Swaps in a minibinder against a Desulfobaculum response regulator protein

The target is a response regulator receiver domain-containing protein from Desulfobaculum.

Target sequence: MHVLLVEDECITRECARLSLQDHGYTVTAVPNGHEAVELAKKSPWNIDVVFMDLQMPIMDGREAAKQLKNIPAAQDTPIVAVSACDTCDSQNCTQNGFAYCLAKPYNVLDLLRKLKEVFPSTHS

Starting binder: SREAERLYRDFLKALDDAIDYLVRTVRSDAQFRTLQRAVRRVFEETAREVRREAKDRREARRLIRGMRFYYRLYMRELARIWRAMQ

Computed backbone of the complex, before any changes:
């Protein structure tokens, strides 16, 4: 399973990547939504799920998610909105156009539980 | 060069961010070891970029020496803080 992490904070991005890799995931990590969209436009898209940080200093995470939904290769890829705990619930997530959300701060167990929620029929 | 100096400043910011990450997010020894690995990899990757972007080898050596000094200082500080959090 291949995860795309979109997170502008270097240490947070690297820690999440290493944590997922330690649990057998293939991980692509990019620092912003523009690079996530460019990946979908210019490379074979082999991403199974996107974690999109919405707390980046610019509002490009929401815009990047909208653009991904308009790119045929990426339009069916589930996107998990990553945001502060006080704005991350199912009602707020749905109102912002996201089927899934993950509160910050998160640890590796939170990441794994969310992946199980997104892909409930996986065998490992 | 301007780009090599930017990489140096970005690395120092990443070290400060590592302290913030430790305090906000790390709750287990396994998570602490992952943070240490992350900081080491950021240092190594940034050093490679500095070598590519520096004007000459003298500039690269100077910037990397400074980066290594703060890397070692911050790695000790992270360990000290983690022990205090136990």
């Amino acid at each position: 399973m291949h995860v795309l992490l979109v997170e502008d904070e270097c240490i947070t991005r690297e820690c999440a990547r290493l944590s997922l890799q330690d649990h057998g995931y293939t991980v692509t990590a990019v620092p912003n939504g523009h690079e996530a969209v460019e990946l979908a436009k210019k490379s074979p898209w082999n991403i199974d799920v996107v974690f999109m940080d919405l707390q980046m200093p610019i509002m490009d995470g929401r815009e990047a998610a909208k653009q991904l939904k308009n790119i045929p290769a990426a339009q069916d890829t589930p996107i998990v909105a990553v945001s502060a705990c006080d704005t991350c619930d199912s009602q707020n997530c749905t109102q912002n156009g996201f089927a899934y959300c993950l509160a910050k701060p998160y640890n590796v167990l939170d990441l794994l539980r969310k992946l199980k929620e997104v892909f409930p029929s996986t065998h490992s | 060069s301007r780009e090599a100096e930017r990489l140096y400043r970005d690395f120092l910011k990443a070290l400060d961010d590592a302290i913030d990450y430790l305090v906000r997010t790390v709750r287990s020894d396994a998570q602490f070891r992952t943070l240490q690995r992350a900081v080491r990899r950021v240092f190594e990757e940034t050093a490679r970029e500095v070598r590519r972007e520096a004007k000459d080898r003298r500039e690269a050596r100077r910037l990397i020496r400074g980066m290594r000094f703060y890397y070692r200082l911050y790695m000790r500080e992270l360990a000290r803080i983690w022990r205090a959090m136990q």

All structures and effects on binding are computed, reflecting how a predictive model judges each interface, and none is measured.

Mutant 1. The swap p.Ala38Ile is predicted to destabilize the complex severely. In the binder's second helix, Ala38 lies against target Glu14 and Cys15, whereas with isoleucine the binder finds no reliable placement. The branched side chain probably needs more room than this spot offers.

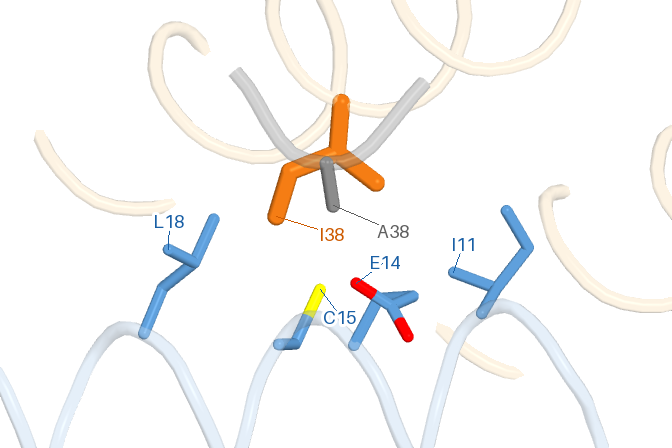
The site of p.Ala38Ile, with the old side chain in gray, the new one in orange and target Ile11, Glu14, Cys15 and Leu18 in blue. Only one of the repeated predictions is pictured each time, with dashes for its possible hydrogen bonds; the discussion ignores those that don't recur across predictions.

Mutant 2. With p.Asp16Gln there is a predicted gain, and this mutant becomes the running best. The swap removes a negative charge from the binder's first helix. Neither side chain touches the target consistently, so the contacts do not explain the gain.

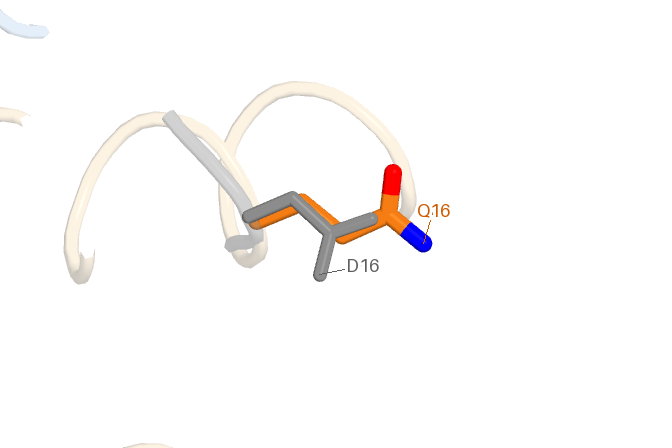
The site of p.Asp16Gln, with no target residue near enough to draw.

Mutant 3. The combination p.Tyr21Val/p.Thr34Ile/p.Ala38Asn brings a large predicted loss. In the running best, binder Tyr21 covers target Ile11, Thr12 and Cys15, while binder Thr34 and Ala38 also meet Cys15. The mutant has no dependable binding position. Shrinking the ring and crowding position 38 are both plausible causes, but the swaps cannot be separated.

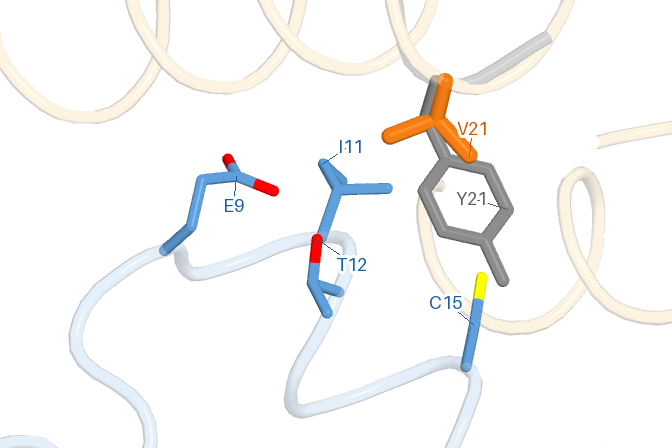
The p.Tyr21Val swap overlaid on the earlier pose, with target Glu9, Ile11, Thr12 and Cys15.

Mutant 4. For p.Ala18Met, predicted stability is essentially unchanged. Binder Ala18, in the first helix, rests on target Ile11, which methionine only grazes. The longer side chain seems to fit without adding useful packing, and the running best keeps alanine.

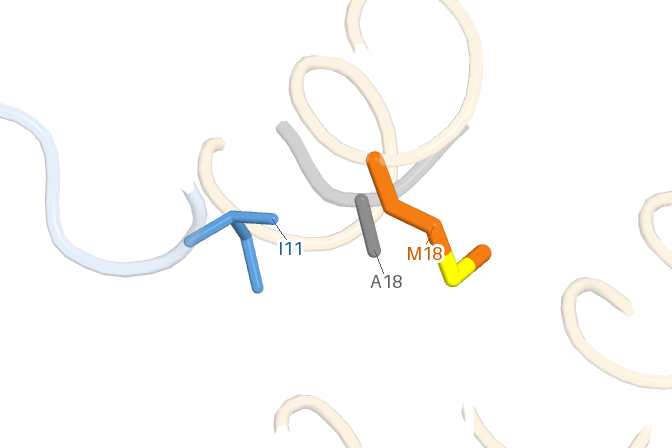
The p.Ala18Met swap beside target Ile11.

Mutant 5. Together, p.Ala18Lys/p.Arg37Gln/p.Val42Ile are predicted to destabilize the complex greatly. Beforehand, binder Ala18 touches target Ile11, binder Arg37 forms a salt bridge with target Asp22, and binder Val42 sits against target Cys10 and Glu14. Afterwards the pose is uncertain. A charge beside nonpolar Ile11 or extra bulk at position 42 could be responsible, though neither is tested alone.

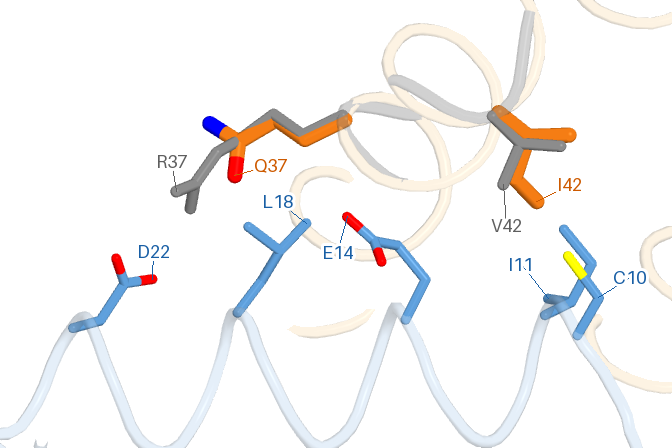
The p.Val42Ile and p.Arg37Gln swaps overlaid on the earlier pose, with target Cys10, Ile11, Glu14, Leu18 and Asp22.

Mutant 6. The swap p.Arg37Lys makes no appreciable predicted difference and is not kept. Binder Lys37 retains the positive charge but gives up the salt bridge to target Asp22, lying against target Leu18 instead. Either that packing compensates or the bridge contributes little.

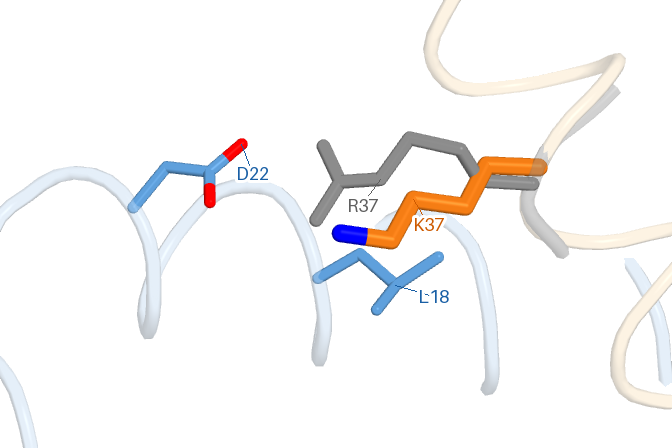
The p.Arg37Lys swap with target Leu18 and Asp22.

Mutant 7. Reversing the charge with p.Arg37Asp yields neither a predicted gain nor a loss. Binder Asp37 touches target Leu18 in place of the bridge to Asp22, and binder Arg41 also loses its salt bridge to target Glu14. This suggests that neither ion pair is essential, perhaps because water competes for such charges. The running best retains Arg37.

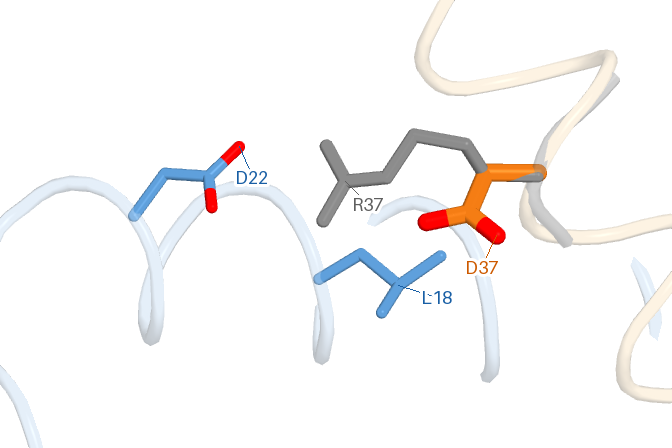
The p.Arg37Asp swap with target Leu18 and Asp22.

Mutant 8. A large predicted loss follows p.Tyr21Asp. Binder Tyr21 spreads across target Ile11, Thr12 and Cys15, but aspartate just brushes the first two. Binder Asp17 leaves target Glu9, and new contacts from binder Arg24 to target Pro105, and binder Thr25 to target Pro105 and Tyr106, do not make up for it. A short, charged side chain is probably a poor cover for this largely nonpolar patch.

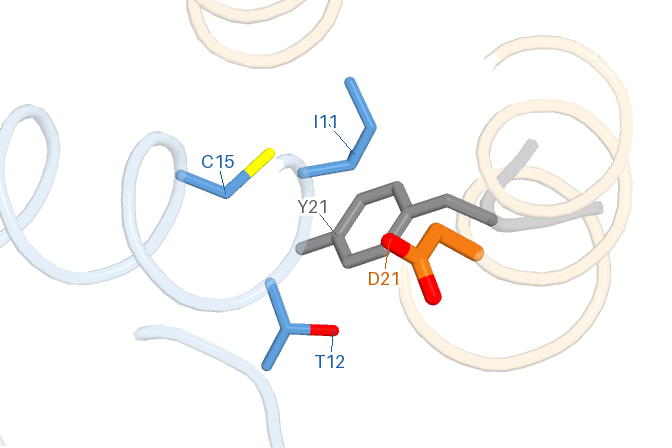
The p.Tyr21Asp swap with target Ile11, Thr12 and Cys15.

Mutant 9. The swap p.Ala38Tyr is predicted to destabilize the complex strongly. The binder's new tyrosine keeps alanine's contacts with target Glu14 and Cys15 and adds Ile11, which binder Leu35 now touches too. However, binder Asp17 and Ala18 lose touch with target Glu9 and Ile11, respectively. The ring appears to wedge the first helix away, so extra contact at one position need not improve the whole interface.

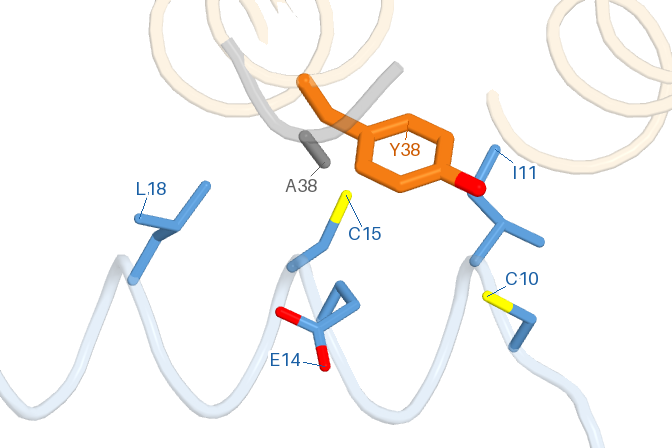
The p.Ala38Tyr swap with target Cys10, Ile11, Glu14, Cys15 and Leu18.

Mutant 10. For p.Tyr21Leu/p.Arg37Gly/p.Ala38Val, the predicted loss is large. No trustworthy pose remains to show what replaces the binder's packing on target Ile11, Thr12, Glu14 and Cys15, or its bridge to Asp22. Valine branches near the backbone, like the isoleucine of mutant 1, and may crowd position 38. Losing the ring or adding helix-weakening glycine could also contribute.

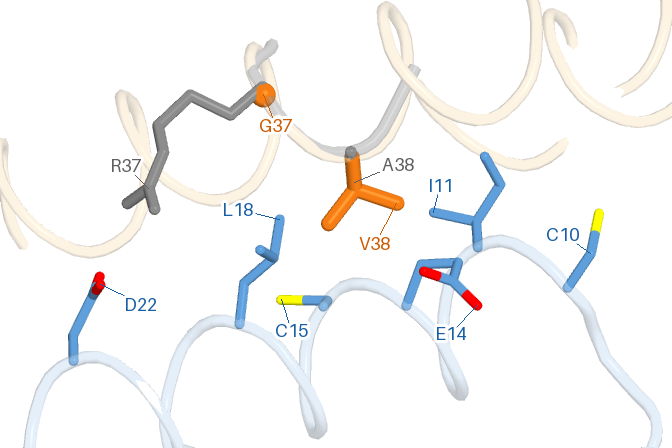
The p.Ala38Val and p.Arg37Gly swaps with target Cys10, Ile11, Glu14, Cys15, Leu18 and Asp22.

Mutant 11. With p.Tyr21Thr/p.Arg37Met/p.Ala38Met, the complex is predicted to be greatly destabilized. Binder Tyr21 and Ala38 both meet target Cys15 in the running best, but this mutant cannot be placed with confidence. Since binder position 37 tolerates both lysine and aspartate, the other two swaps are the likelier causes.

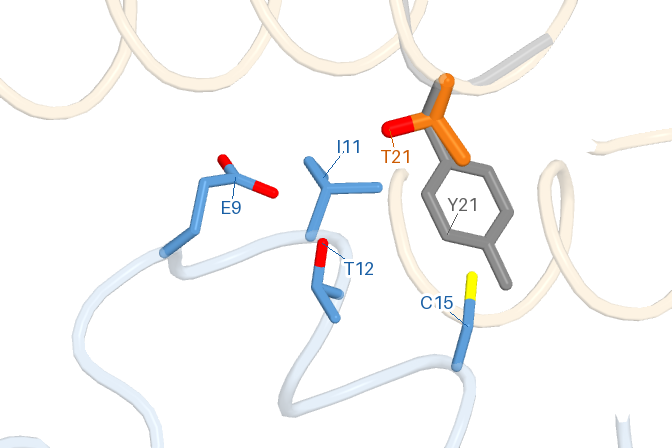
The p.Tyr21Thr swap overlaid on the earlier pose, with target Glu9, Ile11, Thr12 and Cys15.

Mutant 12. On its own, p.Ala38His produces a heavy predicted loss. The fit of binder Ala38 against target Glu14 and Cys15 gives way to an unsettled pose. Aliphatic, aromatic and polar replacements all fare badly here, which points to size as the problem.

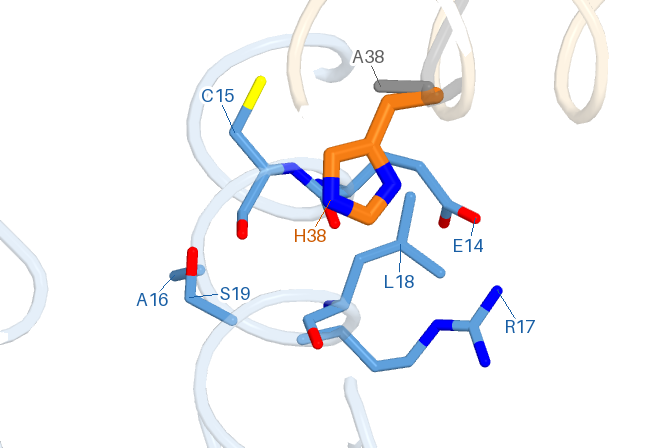
The p.Ala38His swap overlaid on the earlier pose, with target Glu14, Cys15, Ala16, Arg17, Leu18 and Ser19.

Mutant 13. The set p.Asp17Arg/p.Arg37His/p.Ala38Ile is predicted to destabilize the complex sharply. Binder Asp17 lies against the similarly charged target Glu9, so arginine could in principle be attractive there, but no credible pose emerges. The p.Ala38Ile swap already causes a large predicted loss alone, so little can be learned about the other two.

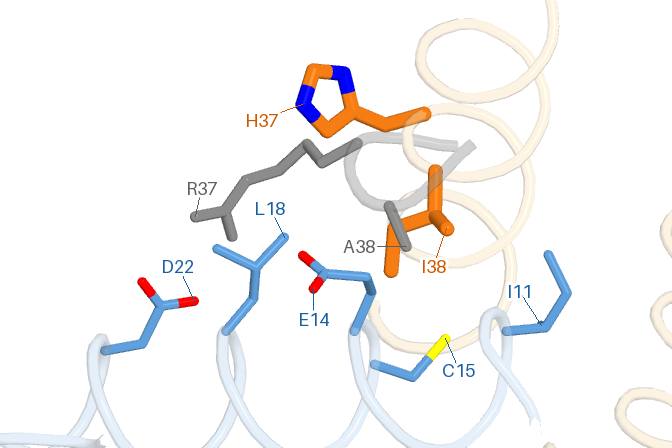
The p.Ala38Ile and p.Arg37His swaps with target Ile11, Glu14, Cys15, Leu18 and Asp22.

Mutant 14. The swap p.Gln31Met is predicted to stabilize the complex and joins Gln16 in the running best. Binder Gln31, in the second helix, only skims target Asn107, while methionine settles against both Asn107 and Leu109. Its flexible, nonpolar side chain probably suits the leucine better than an amide does, extending the interface where a target loop enters a helix.

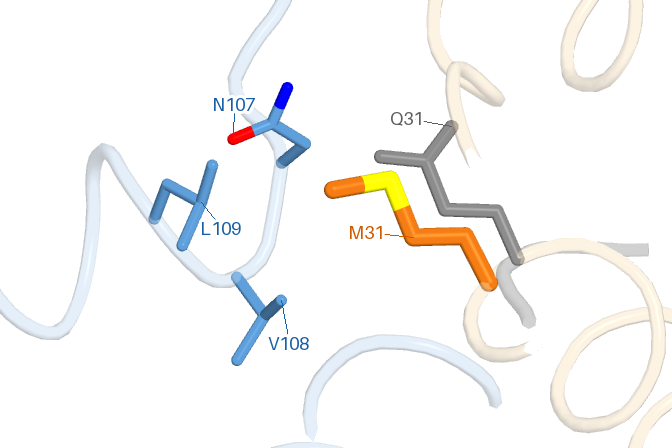
The p.Gln31Met swap with target Asn107, Val108 and Leu109.

Mutant 15. Predicted stability holds level with p.Ala47Val. Binder position 47, farther along the second helix, has no lasting target contact as either alanine or valine. The swap is not carried forward.

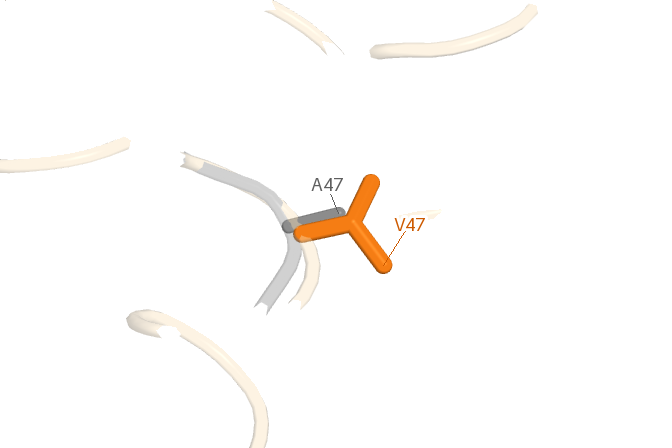
The site of p.Ala47Val, with no target residue within drawing range.

Mutant 16. Introducing p.Thr25Trp gives a predicted loss. Binder Thr25, in the first helix, touches target Asn107, whereas tryptophan lies on target Pro105 instead. Binder Met31 also loses target Leu109. The bulky ring may disturb the packing gained in mutant 14, and the swap is dropped.

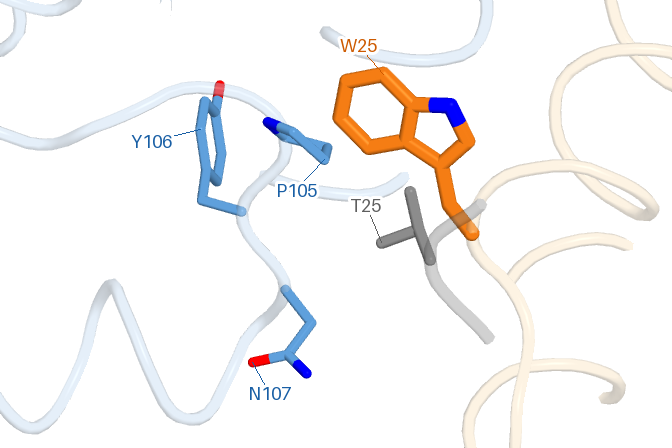
The p.Thr25Trp swap with target Pro105, Tyr106 and Asn107.

Mutant 17. With p.Thr25Ile, no real change is predicted. The binder's isoleucine preserves threonine's contact with target Asn107 and adds Pro105. A modest branched side chain apparently fits this loop with or without a hydroxyl. The running best stays as it is.

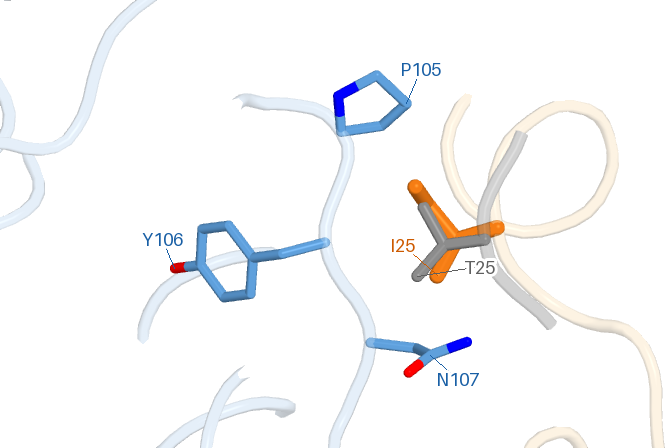
The p.Thr25Ile swap with target Pro105, Tyr106 and Asn107.

Mutant 18. The combination p.Asp17Phe/p.Arg24Glu/p.Thr25Val gives a predicted gain, and all three swaps enter the running best. Binder Phe17 lies against target Glu9 and Ile11, removing aspartate's like-charge pairing with Glu9. Binder Glu24 loses arginine's faint touch on target Pro105, binder Val25 keeps target Asn107, and binder Tyr21 no longer meets target Thr12. Less repulsion and more nonpolar packing at position 17 is a plausible explanation, but no mutant isolates it.

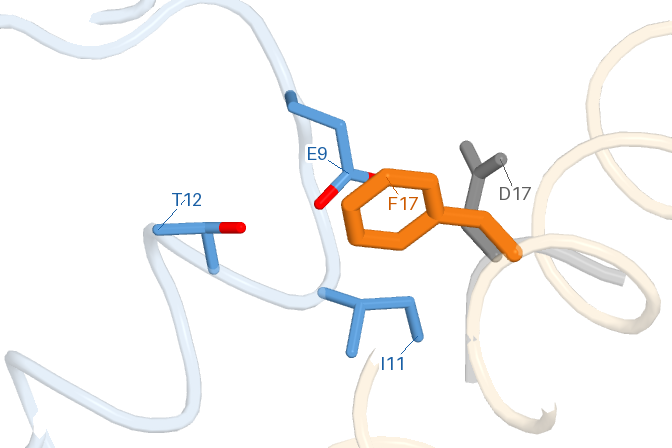
The p.Asp17Phe swap with target Glu9, Ile11 and Thr12.

Mutant 19. For p.Tyr21Met/p.Ala38Tyr/p.Arg41Phe, a large loss is predicted. In the running best, binder Tyr21 covers target Ile11 and Cys15. Binder Arg41 pairs with target Glu14 and leans on Leu18, though it sits near the like-charged target Arg17. The mutant has no convincing pose. The tyrosine at position 38 could account for this, given mutant 9, leaving the other swaps unresolved.

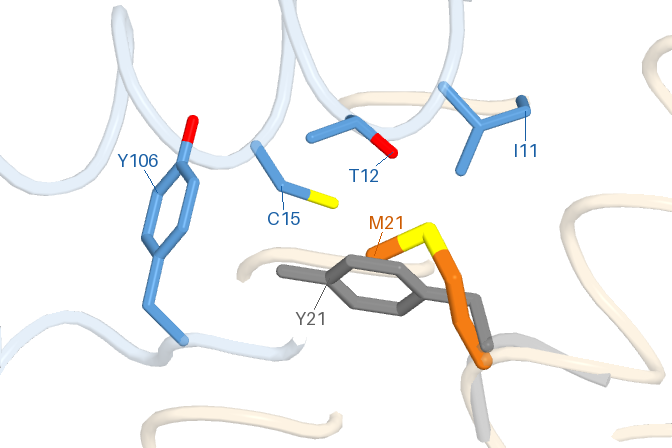
The p.Tyr21Met swap overlaid on the earlier pose, with target Ile11, Thr12, Cys15 and Tyr106.

The overall best is mutant 18, carrying p.Asp16Gln/p.Asp17Phe/p.Arg24Glu/p.Thr25Val/p.Gln31Met. Its interface is modelled with confidence, and it shows a large predicted gain over the start.

Final binder: SREAERLYRDFLKALQFAIDYLVEVVRSDAMFRTLQRAVRRVFEETAREVRREAKDRREARRLIRGMRFYYRLYMRELARIWRAMQ

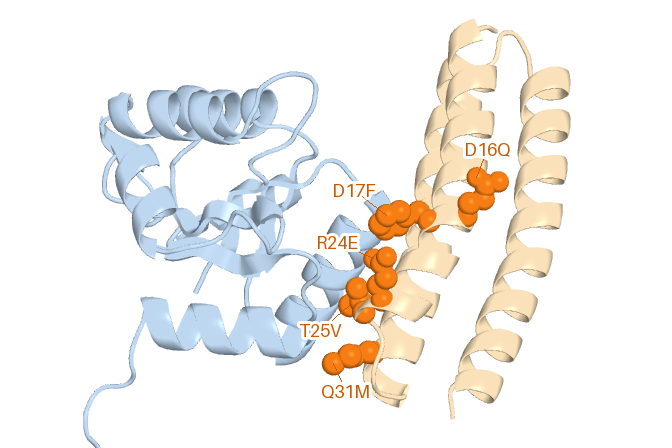
The final complex, with the target in pale blue, the binder in pale orange and side chains that differ from the start as orange spheres.

The predictions favor a binder that fits closely around the target helix bearing Ile11, Glu14 and Cys15. Binder position 38 needs a small side chain such as alanine, since every larger one tried comes with a large predicted loss. Position 21 favors keeping its tyrosine over target Ile11 and Cys15, although only aspartate is tested there alone. Binder Ala14, Phe17 and Ala18 also surround target Ile11, while binder Thr34 and Leu35 meet target Cys15, and binder Val42 meets target Cys10 and Glu14.

Beyond this core, the predictions favor methionine at binder position 31, against target Asn107, Val108 and Leu109, and a modest branched residue at position 25. Glutamine is preferred to aspartate at position 16 for reasons that remain unclear, and phenylalanine at position 17 is supported only as part of a combination. The salt bridges from binder Arg37 and Arg41 appear less important than the packing. The binder swaps to avoid are added bulk at position 38, aspartate at 21 and tryptophan at 25.